# Fitting a nanobody to the helices of a TusA family sulfurtransferase

A surface that mixes hydrocarbon with charge poses a chemical problem: a binder must cover the greasy patches without stripping water from polar groups and leaving them unpaired. Our target, a sulfurtransferase TusA family protein from Atopobiaceae, presents such a surface, mostly on helices.

Target sequence: METLDARGLSCPEPVVMMSRALEKKPDFCRMVVDAPAPRENVTRYAEHQGYQVSMSESDGEWTLDVTKA

Starting nanobody: EVQLLESGGGEVQPGGSLRLSCAASGFTVSDYPMSWYRQAPGKQREWVSTILTDGDTFYAESVKGRFTISRDNAKNTLYLQMSSLRAEDTAVYYCAKLIILYRYTGRPRVSWGQGTLVTVKP

Computed backbone of the complex, before any changes:
Amino acid sequence: METLDARGLSCPEPVVMMSRALEKKPDFCRMVVDAPAPRENVTRYAEHQGYQVSMSESDGEWTLDVTKA
Amino acid sequence: EVQLLESGGGEVQPGGSLRLSCAASGFTVSDYPMSWYRQAPGKQREWVSTILTDGDTFYAESVKGRFTISRDNAKNTLYLQMSSLRAEDTAVYYCAKLIILYRYTGRPRVSWGQGTLVTVKP
């Protein structure tokens, strides 16, 4: 299991990272972001690719768990 | 050798439209995430829009609904259609090829063009 750390990165970097991670259609991917725009863009991208996204929040950071539907 | 050649900038009235082009050579535009950035005088370069290899598009909130990124794979060219232009859109616009390393441990490598100036008259 790999966790992609996108904290401190600005758009478009987090969504580009997620797009690379999903190229091989993994069963699971996790990413950590620290701003609302990356959170929203990565979530929309993953859902558009047919994945489900669940998230947990702590102190202005979000962990996005991206699982095959 | 990678080259990015922007064109289409110029002066325009508020509310006007322009289409920027970025002719690419040395690589295929559809194989990489491609972006537009802009830099206004005295400000940091800011992201404007990205098109991913699968065709999905993303926009900065300040331009959403007014700008459209696209590409023509047969011409190996990236476009930015700008409409409803405002004074705050005045900037040098840059085409960018993004390379994200496999391990995602740092900033992406970026290839830049020379830029094209867009001036929205008051």
């Amino acid at each position: 299991m790999e966790t992609l750390d996108a904290r401190g990165l600005s758009c478009p970097e987090p969504v580009v990272m997620m797009s690379r991670a999903l190229e091989k259609k993994p069963d699971f991917c996790r990413m950590v972001v620290d701003a609302p725009a990356p959170r929203e863009n990565v979530t929309r991208y993953a859902e558009h690719q047919g994945y489900q996204v669940s998230m947990s929040e702590s102190d202005g950071e979000w962990t996005l768990d991206v699982t095959k539907a | 050798e990678v080259q990015l050649l922007e064109s289409g900038g110029g002066e325009v009235q508020p509310g006007g439209s322009l289409r920027l082009s970025c002719a690419a050579s040395g690589f295929t535009v559809s194989d990489y995430p491609m972006s537009w950035y802009r830099q206004a005088p005295g400000k940091q370069r800011e992201w404007v829009s990205t098109i991913l290899t699968d065709g999905d598009t993303f926009y900065a909130e300040s331009v959403k609904g007014r700008f459209t990124i696209s590409r023509d794979n047969a011409k190996n060219t990236l476009y930015l259609q700008m409409s409803s232009l405002r004074a705050e859109d005045t900037a040098v616009y840059y085409c960018a090829k993004l390379i994200i390393l496999y391990r995602y441990t740092g900033r992406p490598r970026v290839s830049w063009g020379q830029g094209t100036l867009v001036t929205v008259k008051p």

Numbering is sequential along each chain, with no antibody scheme applied. All structures and binding effects here are computed estimates that experiments would have to confirm. Each candidate is compared with the parent, the best design so far, and its mutations carry forward only if it becomes the new parent.

## CDR2 and its neighboring loops

We begin by changing the binder's phenylalanine 58 to valine. The ring lies against target Val15, Asn41, Arg44 and Tyr45. Modeling suggests that the binder retains its affinity, and the parent stays. Valine keeps only Val15 and Asn41, while binder Asp56 gains a hydrogen bond to target Gln49. A smaller hydrophobic group apparently suffices.

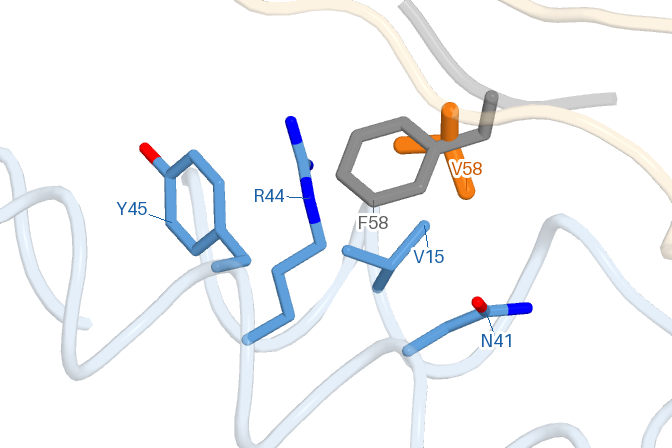
Phenylalanine 58 to valine, with the old side chain gray, the new one orange, and target Val15, Asn41, Arg44 and Tyr45 blue. Dashes in these pictures mark polar contacts in a single prediction; the text counts only contacts that most of the models share.

The next candidate combines leucine 52 to lysine with tyrosine 102 to glutamate. Leu52 rests on target Tyr45, whereas Tyr102 has no steady partner. With these mutations, binding would probably be severely compromised. No reliable binding arrangement emerges. Burying a charge at 52 may be costly, but the two effects cannot be separated.

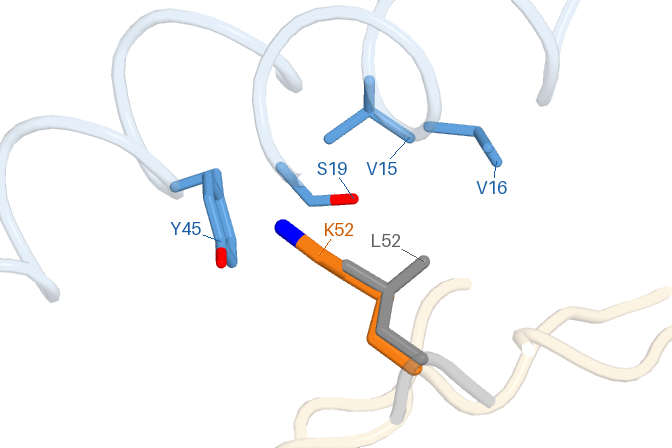
Leucine 52 to lysine, overlaid on the parent's pose near target Val15, Val16, Ser19 and Tyr45.

Now take leucine 52 to asparagine with tyrosine 104 to phenylalanine. The leucine meets target Tyr45, and the tyrosine meets target Leu4 and Arg20. This candidate is predicted to bind far more weakly than the parent. Its placement is uncertain, so lost hydrophobic surface and the missing hydroxyl both remain possible causes.

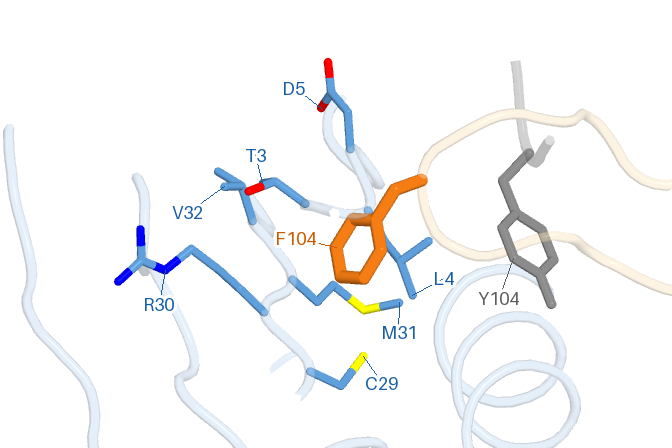
Tyrosine 104 to phenylalanine, overlaid on the parent's pose near target Thr3, Leu4, Asp5 and Met31.

Proline 33 to glutamine and isoleucine 100 to aspartate replace CDR1 and CDR3 residues that both touch target Val16. Modeling suggests a large loss of affinity. The complex cannot be placed reliably, though polar groups would plausibly make poor neighbors for valine.

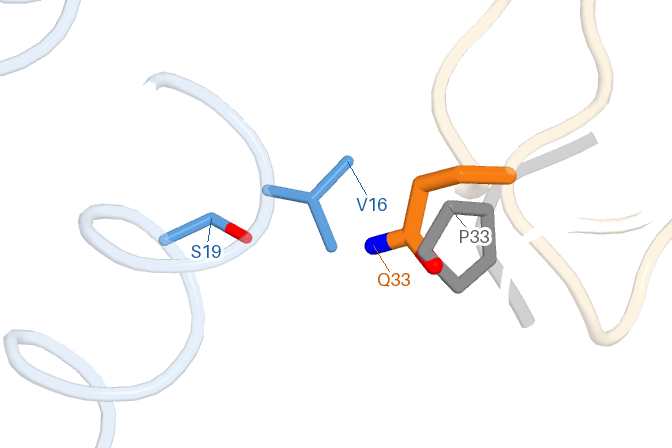
Proline 33 to glutamine, beside target Val16 and Ser19.

Proline 33 to tyrosine comes with arginine 103 to lysine. The proline covers target Val16, and the arginine forms a salt bridge with target Glu2. Binding would probably suffer greatly. Again no dependable arrangement appears. Tyrosine may be too bulky, or lysine too short to replace arginine.

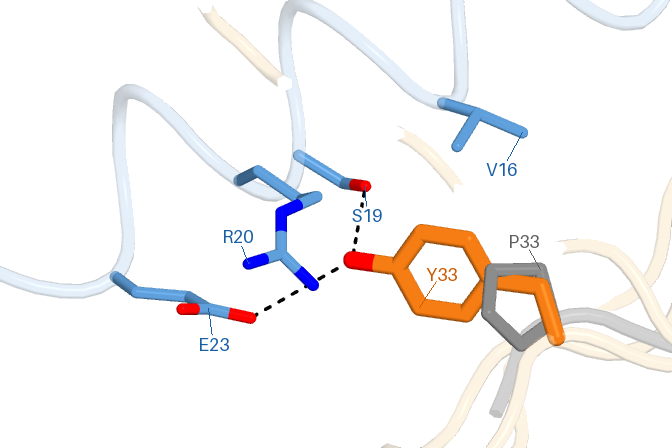
Proline 33 to tyrosine, beside target Val16, Ser19, Arg20 and Glu23.

Phenylalanine 58 to threonine returns us to the ring against target Val15, Asn41, Arg44 and Tyr45. The prediction is a weaker binder than the parent. Threonine only grazes Val15 and Asn41. Despite some new contacts nearby, binder Asp54 loses its hydrogen bond to target Gln49, and binder Glu61 approaches the like charge of target Glu40. Since threonine and valine are similar in shape, the hydroxyl is the likely liability.

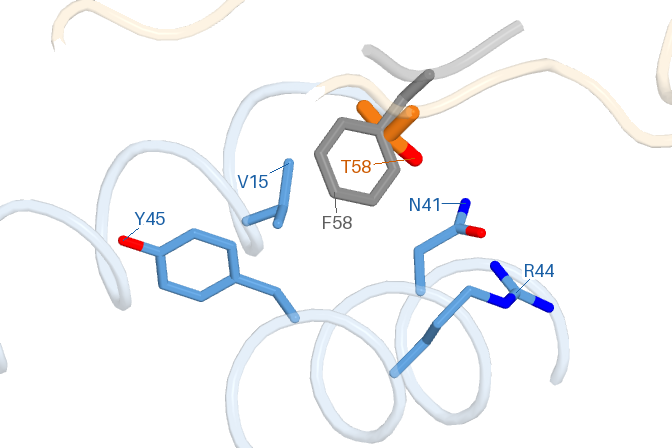
Phenylalanine 58 to threonine, among target Val15, Asn41, Arg44 and Tyr45.

## Around target Pro12, Glu13 and Val15

Proline 108 to glycine removes a CDR3 ring that leans on target Glu13. Modeling suggests about the same affinity, so the parent stays. Glycine scarcely reaches Glu13, which implies that the proline's contact contributes little.

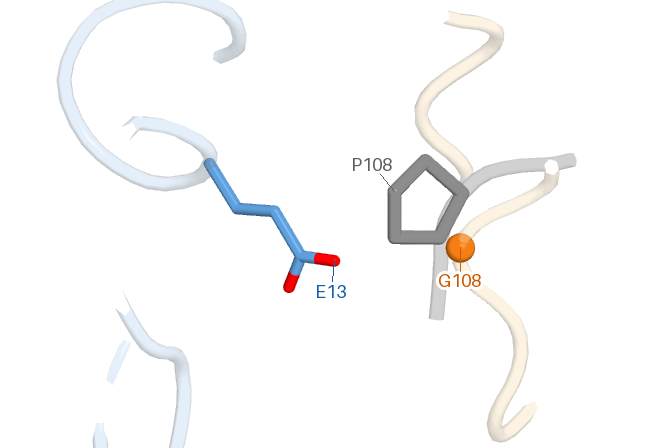
Proline 108 to glycine, beside target Glu13.

Phenylalanine 58 to histidine exchanges the ring touching target Val15, Asn41, Arg44 and Tyr45 for another aromatic one. Binding would probably be greatly impaired. Histidine keeps Val15 and Tyr45, and binder Leu52 picks up target Ser19. Together with valine and threonine, this suggests that nonpolar character matters more here than aromaticity.

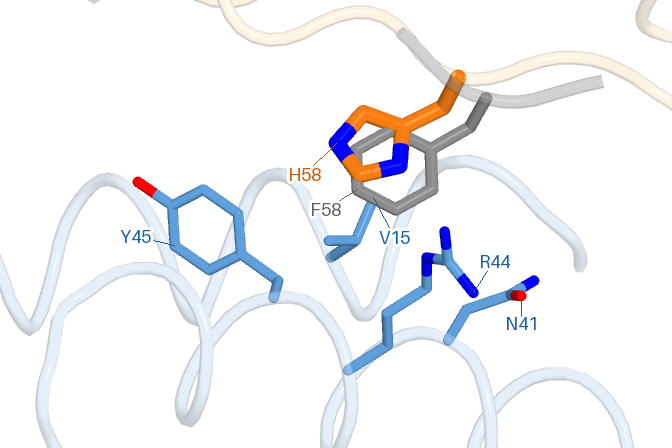
Phenylalanine 58 to histidine, among target Val15, Asn41, Arg44 and Tyr45.

Consider arginine 107 to isoleucine with proline 108 to leucine. Arg107 has no steady target contact, while Pro108 touches target Glu13. This candidate is predicted to bind more strongly and becomes the parent. Ile107 also lacks a partner, Leu108 lies against Glu13, and binder Tyr104 gains a hydrogen bond to target Glu2. The loop may settle differently, but neither mutation can be credited alone.

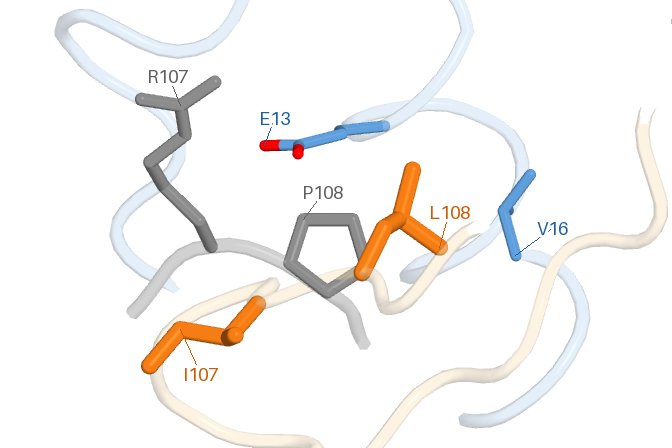
Proline 108 to leucine and arginine 107 to isoleucine, with target Glu13 and Val16.

Serine 35 to asparagine and threonine 50 to alanine both concern target Pro12, which the serine brushes and the threonine presses against. Modeling suggests that affinity falls sharply. The new residues make much the same contacts, which leaves the loss unexplained.

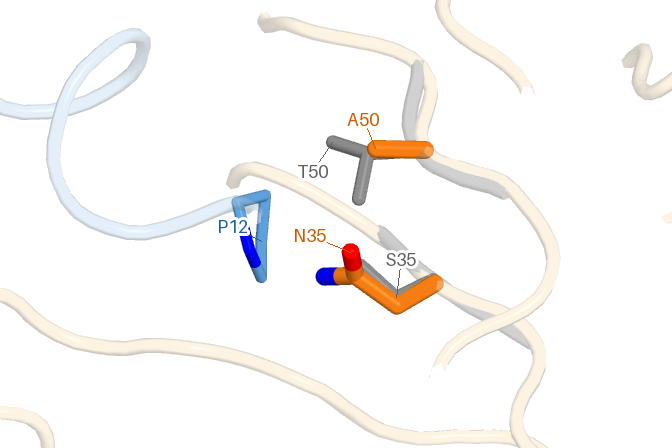
Threonine 50 to alanine and serine 35 to asparagine, around target Pro12.

## The helix face from target Val16 to Arg20

Isoleucine 100 to leucine moves a methyl branch in a side chain resting on target Val16. Binding would probably improve, and this candidate becomes the parent. Leucine reaches target Met17 and Arg20, while binder Tyr104 gains a hydrogen bond with target Asp5, backbone to backbone. With hydrophobicity nearly unchanged, shape is the likely cause.

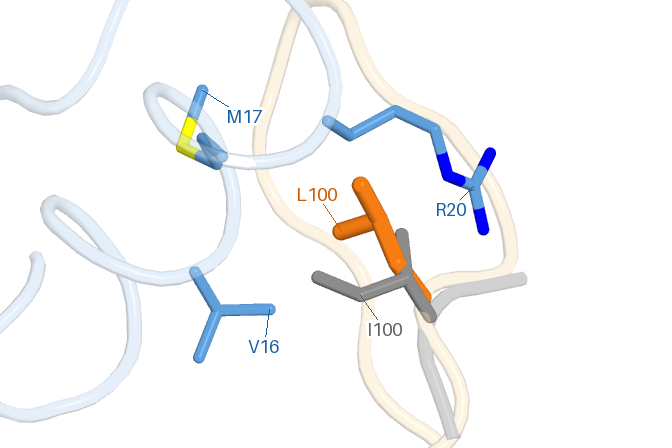
Isoleucine 100 to leucine, beside target Val16, Met17 and Arg20.

Leucine 100 to glutamine puts an amide where the leucine meets target Met17 and Arg20. The expected result is a weaker binder than the parent. Glutamine only skims Val16, Met17 and Arg20, and the backbone bond from binder Tyr104 to target Asp5 disappears. This patch seems to prefer hydrocarbon, which can lie along even an arginine's stem.

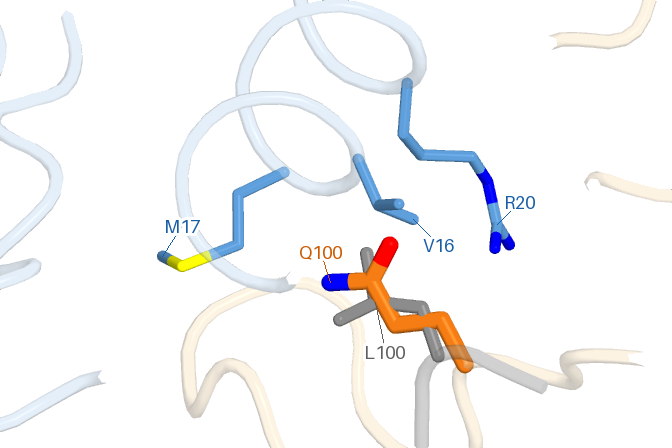
Leucine 100 to glutamine, beside target Val16, Met17 and Arg20.

Next, leucine 98 to histidine accompanies threonine 105 to serine. Both old residues touch the target lightly, the leucine at Pro12 and Val16, the threonine at Asp5, Leu9 and Met17. Modeling suggests that the binder loses affinity. His98 settles onto target Pro12, Ser105 grazes Met17, and binder Ile107 gains Glu13 and Val16. However, binder Asp56, Leu100 and Tyr104 lose contacts with target His48, Met17 and Glu2, respectively. Those losses may outweigh the gains.

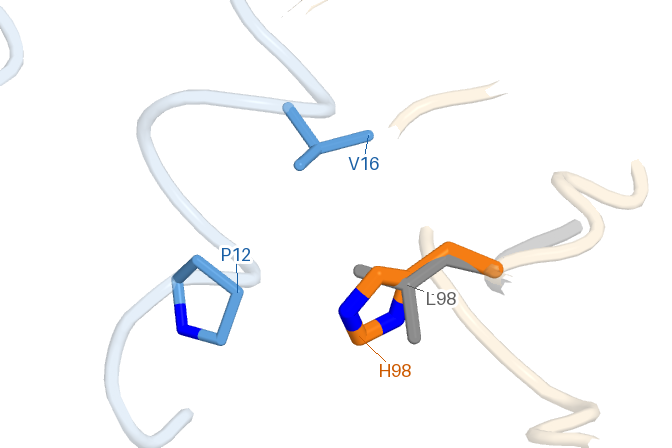
Leucine 98 to histidine, beside target Pro12 and Val16.

Proline 33 to methionine is paired with threonine 105 to leucine. The proline sits on target Val16, and the threonine brushes target Asp5, Leu9 and Met17. Binding would probably be badly compromised. Met33 keeps Val16, now joined by binder Leu100, and Leu105 grazes target Leu4 and Met17, but binder Tyr104 loses its backbone bond to Asp5. Either larger side chain might displace CDR3.

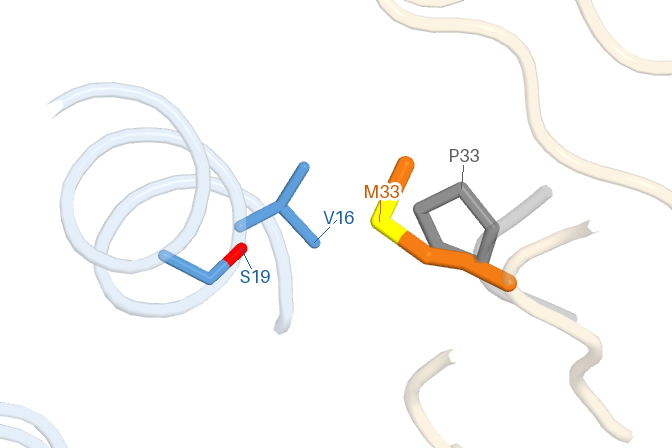
Proline 33 to methionine, beside target Val16 and Ser19.

## The polar edges of the site

Arginine 103 to valine comes with isoleucine 107 to arginine, the starting residue there. In this parent, Arg103 only brushes target Leu4, Met17 and Arg20, and Ile107 has no steady partner. The candidate is predicted to be a stronger binder and becomes the parent. Val103 rests against target Arg20, and Arg107 and Leu108 make backbone hydrogen bonds to target Glu13. Binder Leu100 adds contact with target Val16 and a backbone hydrogen bond to Arg20. Removing a positive charge near Arg20 and adding one near Glu13 could both help.

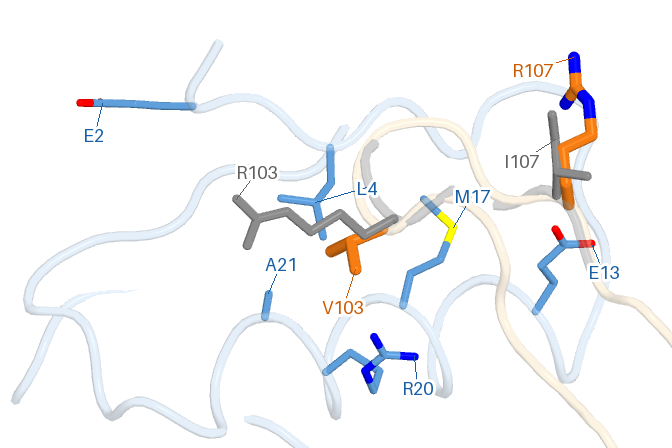
Arginine 103 to valine and isoleucine 107 to arginine, with target Glu2, Leu4, Glu13, Met17 and Arg20.

Aspartate 56 to threonine alters a CDR2 residue that touches target Tyr45 and hydrogen bonds to target His48. Modeling suggests that affinity is retained, so the parent stays. Threonine keeps the Tyr45 contact without the hydrogen bond, which perhaps adds little because water competes for it.

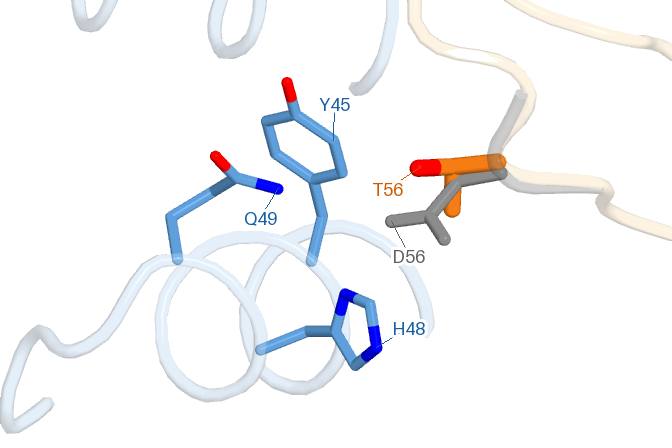
Aspartate 56 to threonine, beside target Tyr45, His48 and Gln49.

## The whole interface

The best design differs from the start by Leu100, Val103 and Leu108. It is predicted to bind far better, with a confidently modeled interface.

Its sequence: EVQLLESGGGEVQPGGSLRLSCAASGFTVSDYPMSWYRQAPGKQREWVSTILTDGDTFYAESVKGRFTISRDNAKNTLYLQMSSLRAEDTAVYYCAKLILLYVYTGRLRVSWGQGTLVTVKP

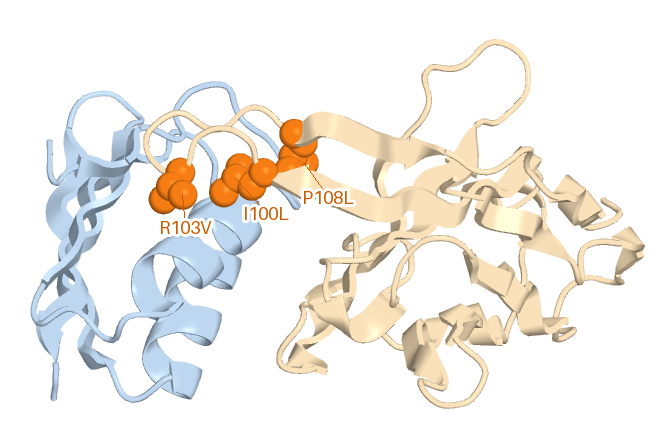
The final complex, with the target pale blue, the binder pale orange, and side chains that differ from the start as orange spheres.

The predictions favor a nonpolar center. Binder position 58 suits phenylalanine or valine against target Val15, and position 100 suits leucine against target Val16, Met17 and Arg20. Binder Trp47 and Thr50 cover target Pro12, while binder Pro33 and Leu52 cover target Val16. Trp47 is untested, and every candidate changing 33, 50 or 52 fares far worse, though always with a second mutation.

At the edges, the predictions favor Val103 together with Arg107 and Leu108, and backbone hydrogen bonds from CDR3 to target Asp5, Glu13 and Arg20, with binder Tyr104 supplying the one to Asp5. Position 56 accepts aspartate or threonine. They argue against polar side chains at 58 and 100 and, less certainly, against polarity at 52 or added bulk at 33.